Biochemist: One lysine stands out on this target, the mannitol-specific phosphotransferase enzyme IIA component from Bacillota: it is the only basic residue in a site that also holds three glutamates. The protein belongs to a bacterial system that imports and phosphorylates mannitol. The binder is a nanobody, and both chains are numbered sequentially.

Target sequence: MKNILPIENIFLNLPVMQKEEAIYTAAEVLRKGGYVTEAYYEAMLLKEKECETYIGNGVAIPHGISHSEQEILHSGIAVLQFRTPIDYHGNAVHLVIGIAGKQQEHIAMLSQIACVLQDRENVQKIVECRSRHALAAMLHASVQEGSV
Starting nanobody: QVQLQESGGGLVAAGGSLRLSCAASGNTSNIFSTGWYRQAPGKERELVASIVEGGSTWYADSVKGRFTISRDNAKNTVYLAMASLKPEDTAVYYCAANDIELVLAYGGDGDDYHYWGQGTQVTVSS

The two are predicted to dock like this:
């Protein structure tokens, strides 16, 4: 089973950028890691246009529209941390978390992330975090160890 | 390596129009976003408009409804059409392009993820 959140999918203290640049960046992290096809970016843009993926507490969870599962090769998460927040459709956002979840895992992944990030103290710790391993541990995601 | 060349600046009367061009050359395959910035004397450089892969655009409130950014992929050129120009629009206008490989190479302390043009002067007389 491919690691859902390897440390290679975590980017700390990224420069301020536009919302769609952050969505593109998240999509490219997932594509480069083998989680999604190139078409997933467009699916994420379509989802963002249909409804905001901002979930409060400075967190956005861009993901693909319904019926884009064919673009998801493996379930995966990309984390983009902005210590200086970006403007995400009028909301100040510190964490952009790109999500690709196959049908069986999609709801569980969203729920786990939402549960952790409902707590503003948890968000603050993640926003101030300077270690990719520590950040991954705070999100309670699986980390695939390197091969022997 | 990417090189950006702006053109189309100049002197124009208030209420007039100009179209700026930003031609990109070199290894442009990793450019995912292009923006126009401006810097008036004594002020900090500010983002005016941007266009991102997939066609999404953004505009600063000060130019919304007057400026239009667009891209011609065949020519590797991004345009800024400026209408209803005001003296406050007087500035050096810079084209900047974001490279995804630079963004992903290292997060953190590095802050130059753009390739920048040399700038073109726009002067709006009252």
């Amino acid at each position: 089973m491919k690691n859902i959140l390897p440390i290679e999918n975590i980017f700390l203290n990224l420069p301020v950028m536009q919302k769609e640049e952050a969505i593109y960046t998240a999509a490219e992290v997932l594509r480069k890691g083998g989680y999604v096809t190139e078409a997933y970016y467009e699916a994420m843009l379509l989802k963002e246009k249909e409804c905001e993926t901002y979930i409060g507490n400075g967190v956005a969870i861009p993901h693909g529209i319904s019926h884009s599962e064919q673009e998801i090769l493996h379930s995966g998460i990309a984390v983009l941390q902005f210590r200086t927040p970006i403007d995400y459709h009028g909301n100040a956002v510190h964490l952009v978390i790109g999500i690709a979840g196959k049908q069986q895992e999609h709801i569980a992944m969203l729920s786990q992330i939402a549960c952790v990030l409902q707590d503003r103290e948890n968000v603050q710790k993640i926003v101030e975090c300077r270690s990719r391993h520590a950040l991954a541990a705070m999100l309670h995601a699986s980390v695939q160890e390197g091969s022997v | 390596q990417v090189q950006l060349q702006e053109s189309g600046g100049g002197l124009v009367a208030a209420g007039g129009s100009l179209r700026l061009s930003c031609a990109a050359s070199g290894n442009t395959s990793n450019i995912f976003s292009t923006g126009w910035y401006r810097q008036a004397p004594g002020k900090e450089r500010e983002l005016v408009a941007s266009i991102v892969e997939g066609g999404s655009t953004w505009y600063a409130d000060s130019v919304k409804g007057r400026f239009t950014i667009s891209r011609d992929n065949a020519k590797n050129t991004v345009y800024l059409a400026m209408a209803s120009l005001k003296p406050e629009d007087t500035a050096v206008y810079y084209c900047a392009a974001n490279d995804i490989e630079l963004v992903l190479a290292y997060g953190g302390d590095g802050d130059d993820y753009h390739y920048w043009g040399q700038g073109t002067q726009v002067t709006v007389s009252s």

The lysine is K32. What surrounds it, and how do we know?

Structural biologist: K32 shares a helical face with the target's E20, E21, Y24, T25, E28 and V29. Beside it lie Y41 and L45, the strand residue F11, and a loop from N13 to Q18. In the starting model, the binder's E101, in CDR3, forms a salt bridge with K32. Every effect on binding here is a computed call, drawn from how a structure prediction model scores the modelled interface. Neither structures nor affinities are measured.

Biochemist: The starting nanobody is the first reference, then. Take F32H+G108T, one replacement in CDR1 and one in CDR3. Does this variant bind more tightly than the reference?

Structural biologist: No, it is predicted to bind far less tightly, so the reference stays. In the reference, F32 packs against the target's E21 and Y24, while G108 hydrogen-bonds backbone to backbone with N13. The variant has no reliable modelled placement, so its new contacts are unknown. Histidine is more polar than phenylalanine, which may suit Y24 less well, but the pair can't be separated.

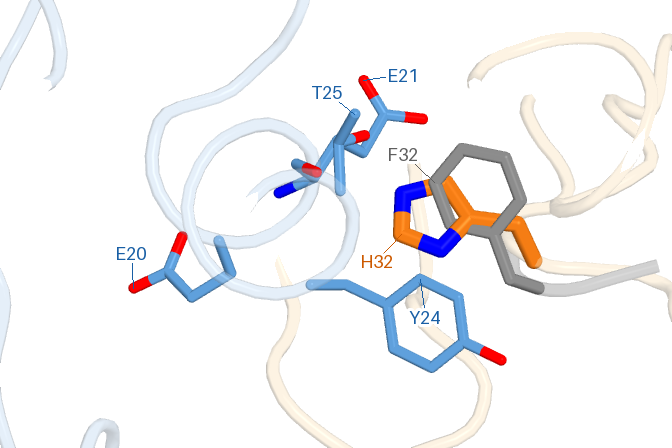
F32H close-up, with the old side chain gray, the new one orange and the target's E20, E21, Y24 and T25 blue; the variant is laid onto the earlier design's pose. Here and below, any dashes link polar atoms that lie close in one sampled model; some don't hold up in repeat predictions, and the text doesn't count them.

Biochemist: Next is F32I+V52T, which touches CDR1 again and adds CDR2. Is it a stronger or weaker binder than the reference?

Structural biologist: Much weaker, by prediction, and it is not carried forward. V52 packs on E20 and E21 in the reference, next to F32 on E21 and Y24. The model can't place this variant with confidence either. Threonine brings a polar hydroxyl where valine is purely nonpolar, a possible factor, though F32I changes at the same time.

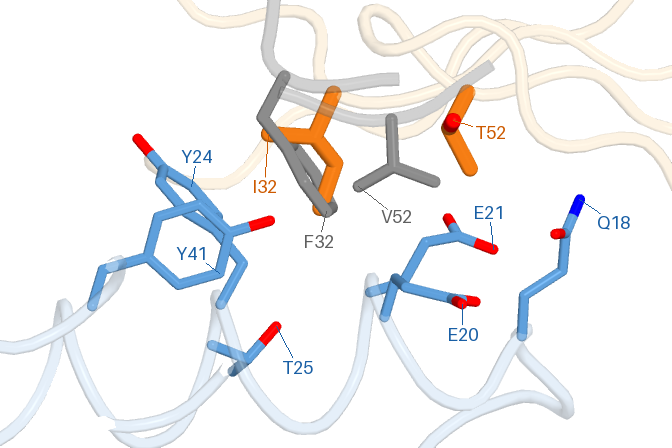
Close-up of V52T and F32I with the target's Q18, E20, E21, Y24, T25 and Y41.

Biochemist: Now E101P+Y113F, both in CDR3. Had the designers chosen it, would the binder hold the target more firmly?

Structural biologist: No, far less firmly, according to the model, and the reference is unchanged. E101 is the salt-bridge partner of K32, and Y113 packs on the target's P15. No trustworthy pose emerges for the variant. Proline has no charge to offer K32, which probably hurts, but the part played by Y113F stays open.

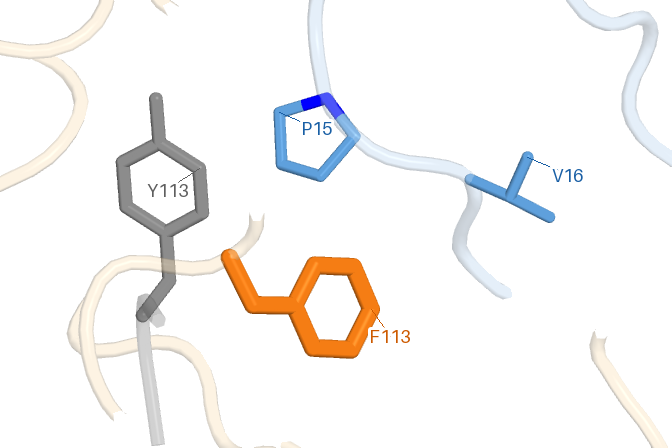
Close-up of Y113F with the target's P15 and V16.

Biochemist: F32L+E53D keeps one side chain nonpolar and the other acidic. Does it make a better binder?

Structural biologist: No, a much worse one, as predicted, so the starting design remains the reference. There, F32 covers E21 and Y24, while E53 packs on Y24 and Y41 and hydrogen-bonds to Y41 through its own backbone. The variant's binding pose is too uncertain to read. Leucine lacks phenylalanine's aromatic ring, and aspartate is shorter than glutamate; either could matter.

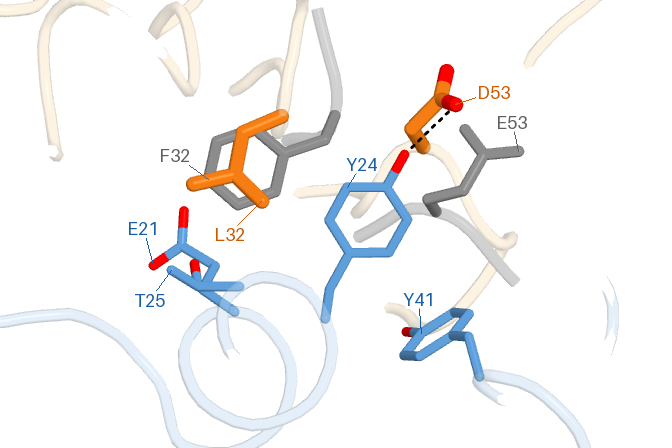
Close-up of F32L and E53D with the target's E21, Y24, T25 and Y41.

Biochemist: S56P+E101D puts a proline in CDR2 and shortens the CDR3 acid. Does it bind more tightly than the reference?

Structural biologist: Yes, more tightly, by prediction, and it becomes the new reference. S56 packs only on E20; P56 packs on E20 and L45. D101 keeps the salt bridge with K32. Elsewhere, L104 gains V29 and Y106 gains L14 and P15, while L47 loses Q18. Proline's nonpolar side chain plausibly suits L45 better than serine's polar one, but the gain belongs to the pair.

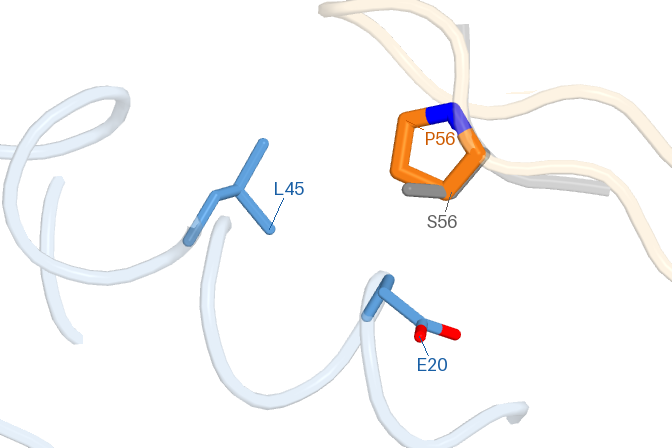
Close-up of S56P with the target's E20 and L45.

Biochemist: From that reference, S33D+P56A adds an acid in CDR1 and trims the new proline. Is this a stronger or weaker binder?

Structural biologist: Much weaker, in the model's estimate, so S56P+E101D stays in place. S33 packs on E21 and hydrogen-bonds to it, while P56 covers E20 and L45. What replaces those contacts can't be said, because the predicted pose is unreliable. An aspartate facing E21 would set two negative charges near each other, a likely problem, though P56A may contribute.

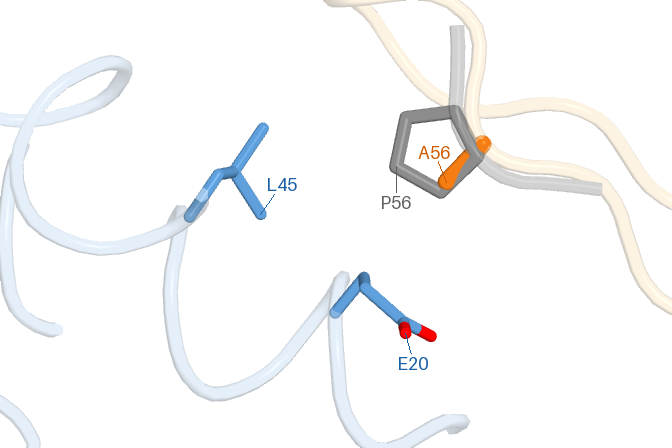
Close-up of P56A, laid onto the earlier design's pose, with the target's E20 and L45.

Biochemist: W58E+I100K puts charges in CDR2 and CDR3 where there were none. Would it hold the target more firmly?

Structural biologist: No, far less firmly, as modelled, and the reference stands. W58 normally packs on Q18, and I100 on Y24, T25 and E28. Here the binder sits differently: E58 forms a salt bridge with the target's R130, outside the original site, and K100 packs on P15. Losing two large nonpolar side chains may disfavor the original pose, but which one matters more is unclear.

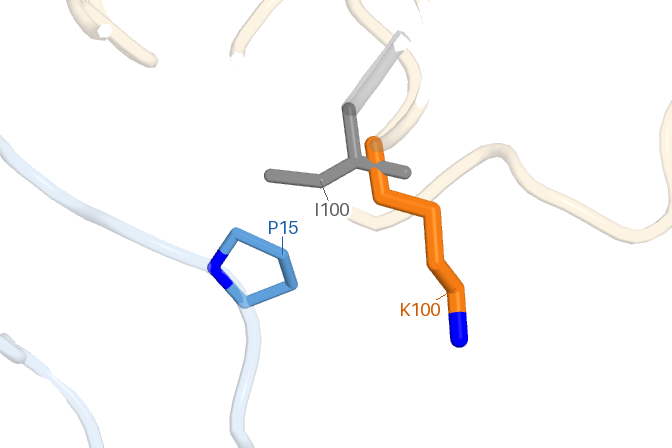
Close-up of I100K with the target's P15, the old binder laid onto the new pose.

Biochemist: V103W+L104M stays nonpolar but changes size and shape in CDR3. Is the binder better for it?

Structural biologist: No, it is predicted to be much worse, and nothing is carried forward. V103 makes only marginal contact with L14, M17 and T25, whereas L104 packs on F11, V29 and K32. The variant gives no dependable pose. Tryptophan is far bulkier than valine and may not fit, but L104M changes a more heavily used position, so the cause is unresolved.

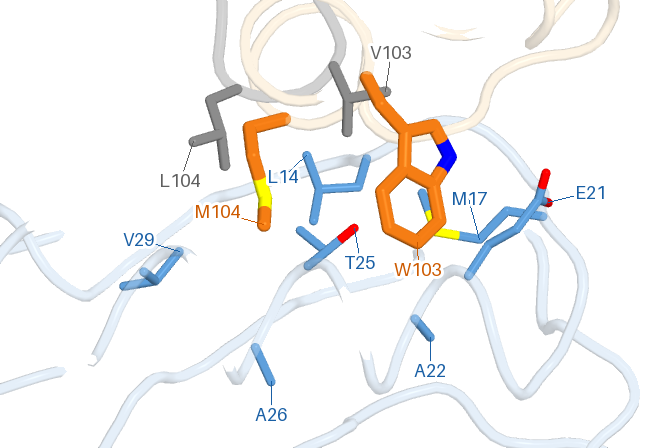
Close-up of V103W and L104M, laid onto the earlier design's pose, with the target's L14, M17, E21, A22, T25, A26 and V29.

Biochemist: V52I+N98R enlarges a CDR2 side chain and brings a positive charge to CDR3. Does it bind more tightly?

Structural biologist: Yes, it is expected to bind more tightly, and it is the new reference. I52 keeps V52's packing on E20 and E21 and adds Q18. N98 has a hydrogen bond to E21; R98 has a salt bridge with E21, a hydrogen bond to the backbone of V16 and packing on M17. G108 also pairs backbone to backbone with N13, while Y106 loses L14 and P15 and Y113 loses P15. Arginine's positive charge suits E21, a likely source of the gain, though V52I may share in it.

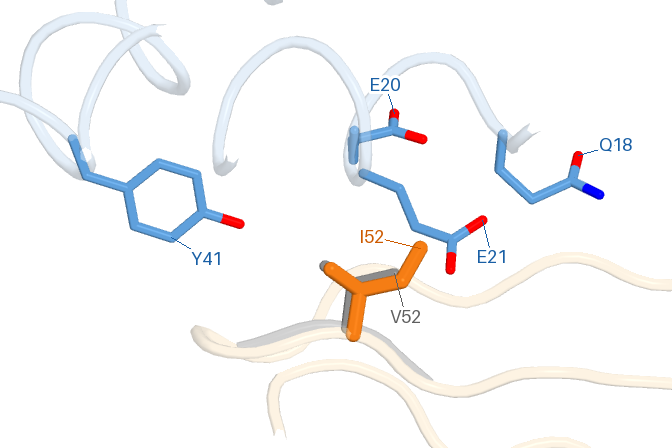
Close-up of V52I with the target's Q18, E20, E21 and Y41.

Biochemist: D101Q+G107W removes a charge and adds a large aromatic, both in CDR3. Stronger or weaker than the reference?

Structural biologist: Weaker, by prediction, so the reference holds. D101 has its salt bridge with K32, and G107 only grazes N13, L14 and P15. In the variant, neither Q101 nor W107 keeps a lasting contact with the target. Glutamine is uncharged and can't replace the salt bridge, which probably costs something; W107's share is unknown.

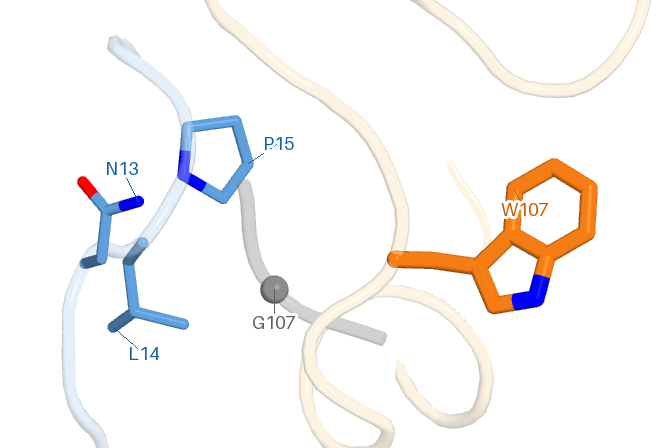
Close-up of G107W with the target's N13, L14 and P15.

Biochemist: F32I returns, this time as F32I+G108A. Would the binder hold on more firmly?

Structural biologist: No, about as firmly as before, the model suggests, so the replacements are not adopted. I32 still packs on E21 and Y24, as F32 does. A108 keeps the backbone pairing with N13 and packs on it too, while L104 loses K32. Isoleucine is also nonpolar, which may be why it is tolerated here.

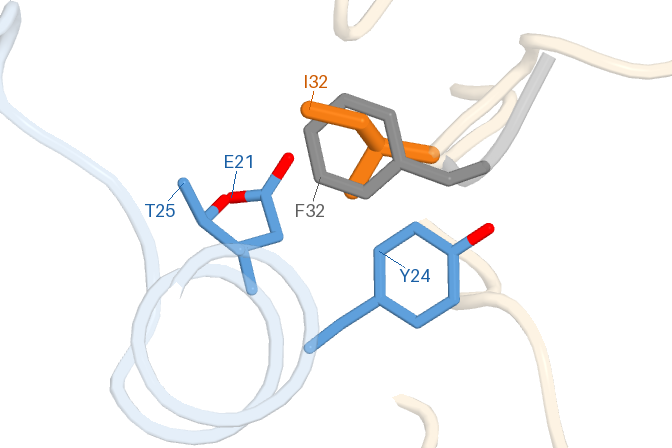
Close-up of F32I with the target's E21, Y24 and T25.

Biochemist: W58Y+G108S swaps one aromatic for another and adds a small hydroxyl. Does that make a better binder?

Structural biologist: No, it's predicted to be no different, and the reference stays. W58 packs on Q18 and hydrogen-bonds to it; Y58 keeps only the packing. S108 retains the backbone pairing with N13, packs there, and adds hydrogen bonds to the backbone of N13 and L14. The loss and the gains may offset each other.

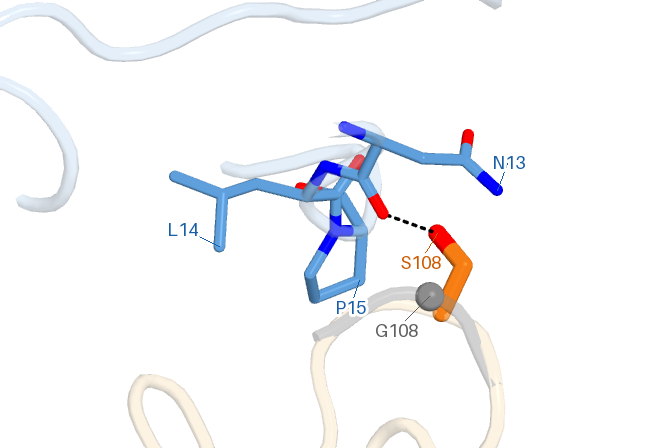
Close-up of G108S with the target's N13, L14 and P15.

Biochemist: I52R+W58H makes CDR2 more polar at two positions. Does it bind more tightly than the reference?

Structural biologist: No, far less tightly, in the prediction, so I52 and W58 remain. R52 packs on the same Q18, E20 and E21 as I52, but no salt bridge with either glutamate appears. H58 packs on Q18 without W58's hydrogen bond. These modest contact changes don't explain so large a drop.

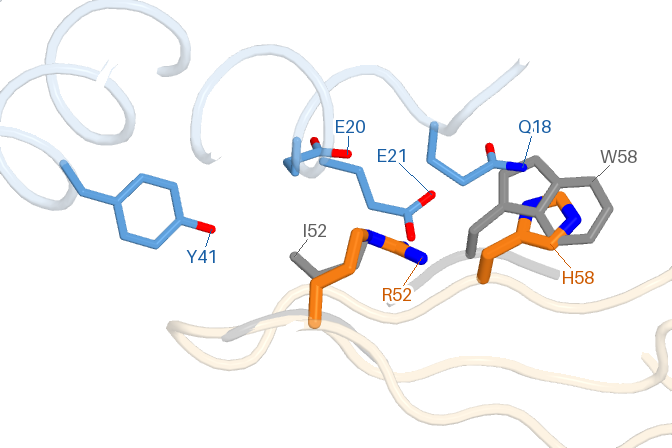
Close-up of I52R and W58H with the target's Q18, E20, E21 and Y41.

Biochemist: R98L+G107S takes the charge off position 98 and puts a small polar residue at 107. Stronger or weaker?

Structural biologist: Much weaker, as computed, and the reference is kept. R98 gives up its salt bridge with E21, its hydrogen bond to V16's backbone and its packing on M17; L98 only packs on E21. S107, like G107, makes marginal contact. L47 gains Q18 and Y113 gains P15, but I52 loses Q18, E53 loses Y41 and P56 loses L45. Leucine can't answer E21's charge, a probable cause, though G107S isn't isolated.

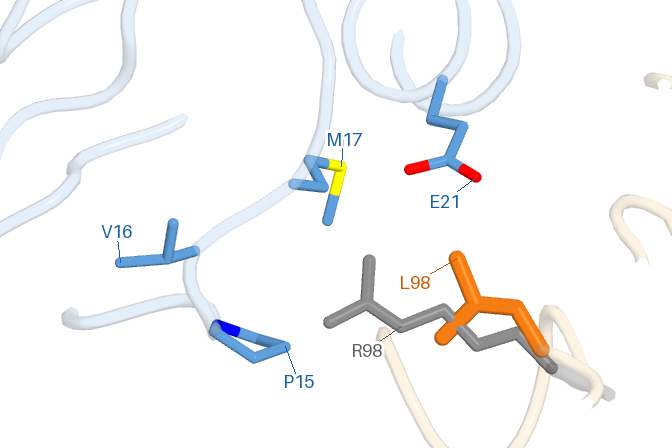
Close-up of R98L with the target's P15, V16, M17 and E21.

Biochemist: S50Y+D101Y introduces two tyrosines, in CDR2 and CDR3. Would the binder hold the target more firmly?

Structural biologist: No, far less firmly, by prediction, and the reference is unchanged. S50 scarcely meets Q18, while Y50 packs on it and hydrogen-bonds to it. In exchange, W58 loses both its contacts with Q18, and I52 loses its packing there. Y101 hydrogen-bonds to E28 and R31 and packs on E28 and K32, but the salt bridge with K32 is gone. Tyrosine's lack of a negative charge may explain part of the drop.

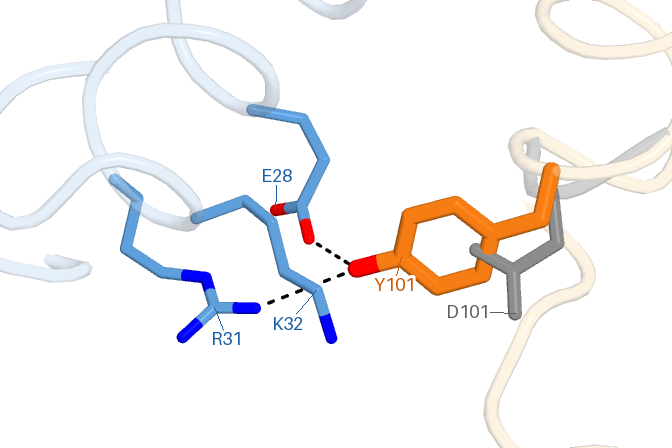
Close-up of D101Y with the target's E28, R31 and K32.

Biochemist: Which design finishes as the best?

Structural biologist: The one carrying V52I, S56P, N98R and E101D. It is predicted to bind far more strongly than the starting nanobody, with a confidently modelled interface.

Final nanobody: QVQLQESGGGLVAAGGSLRLSCAASGNTSNIFSTGWYRQAPGKERELVASIIEGGPTWYADSVKGRFTISRDNAKNTVYLAMASLKPEDTAVYYCAARDIDLVLAYGGDGDDYHYWGQGTQVTVSS

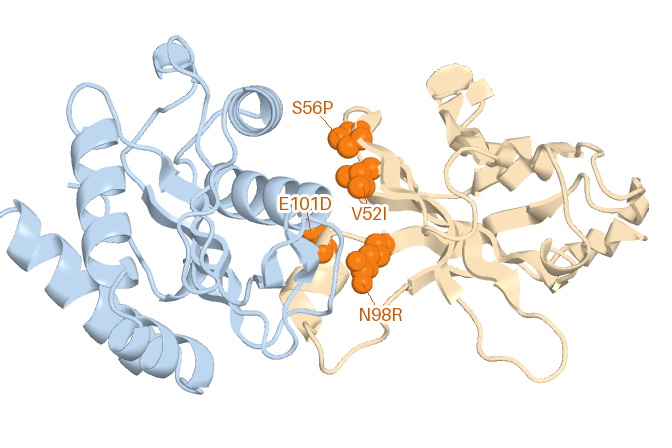
The whole final complex, with the target pale blue, the binder pale orange and the side chains that differ from the start shown as orange spheres.

Biochemist: So what does this target want from a binder?

Structural biologist: The predictions favor charges matched to the helix. Position 101 wants an acid for K32: glutamate and aspartate both make the salt bridge, while the variants with proline, glutamine or tyrosine all fall behind. Position 98 favors arginine, which reaches E21, V16 and M17. An added acid at position 33, beside E21, looks risky.

Biochemist: And the nonpolar positions?

Structural biologist: Position 52 favors an aliphatic side chain, with isoleucine in the best design; threonine and arginine both appear in much weaker variants. Proline at 56 suits E20 and L45. Position 58 favors tryptophan or tyrosine against Q18, over glutamate or histidine. Position 32 wants a nonpolar side chain on E21 and Y24: phenylalanine is the safe choice, and isoleucine holds even in one pairing but not in another. I100 and L104 are best left alone, since the variants with lysine and methionine there do badly.

Biochemist: What about the glycines?

Structural biologist: Position 108 should stay small, because alanine and serine keep the pairing with N13 and come out even, while the threonine variant does not. Position 107 is unsettled, since both its replacements arrive alongside the loss of a salt bridge elsewhere. The same caution applies throughout: every replacement is tried in a pair, so these are leanings of the model, not isolated effects.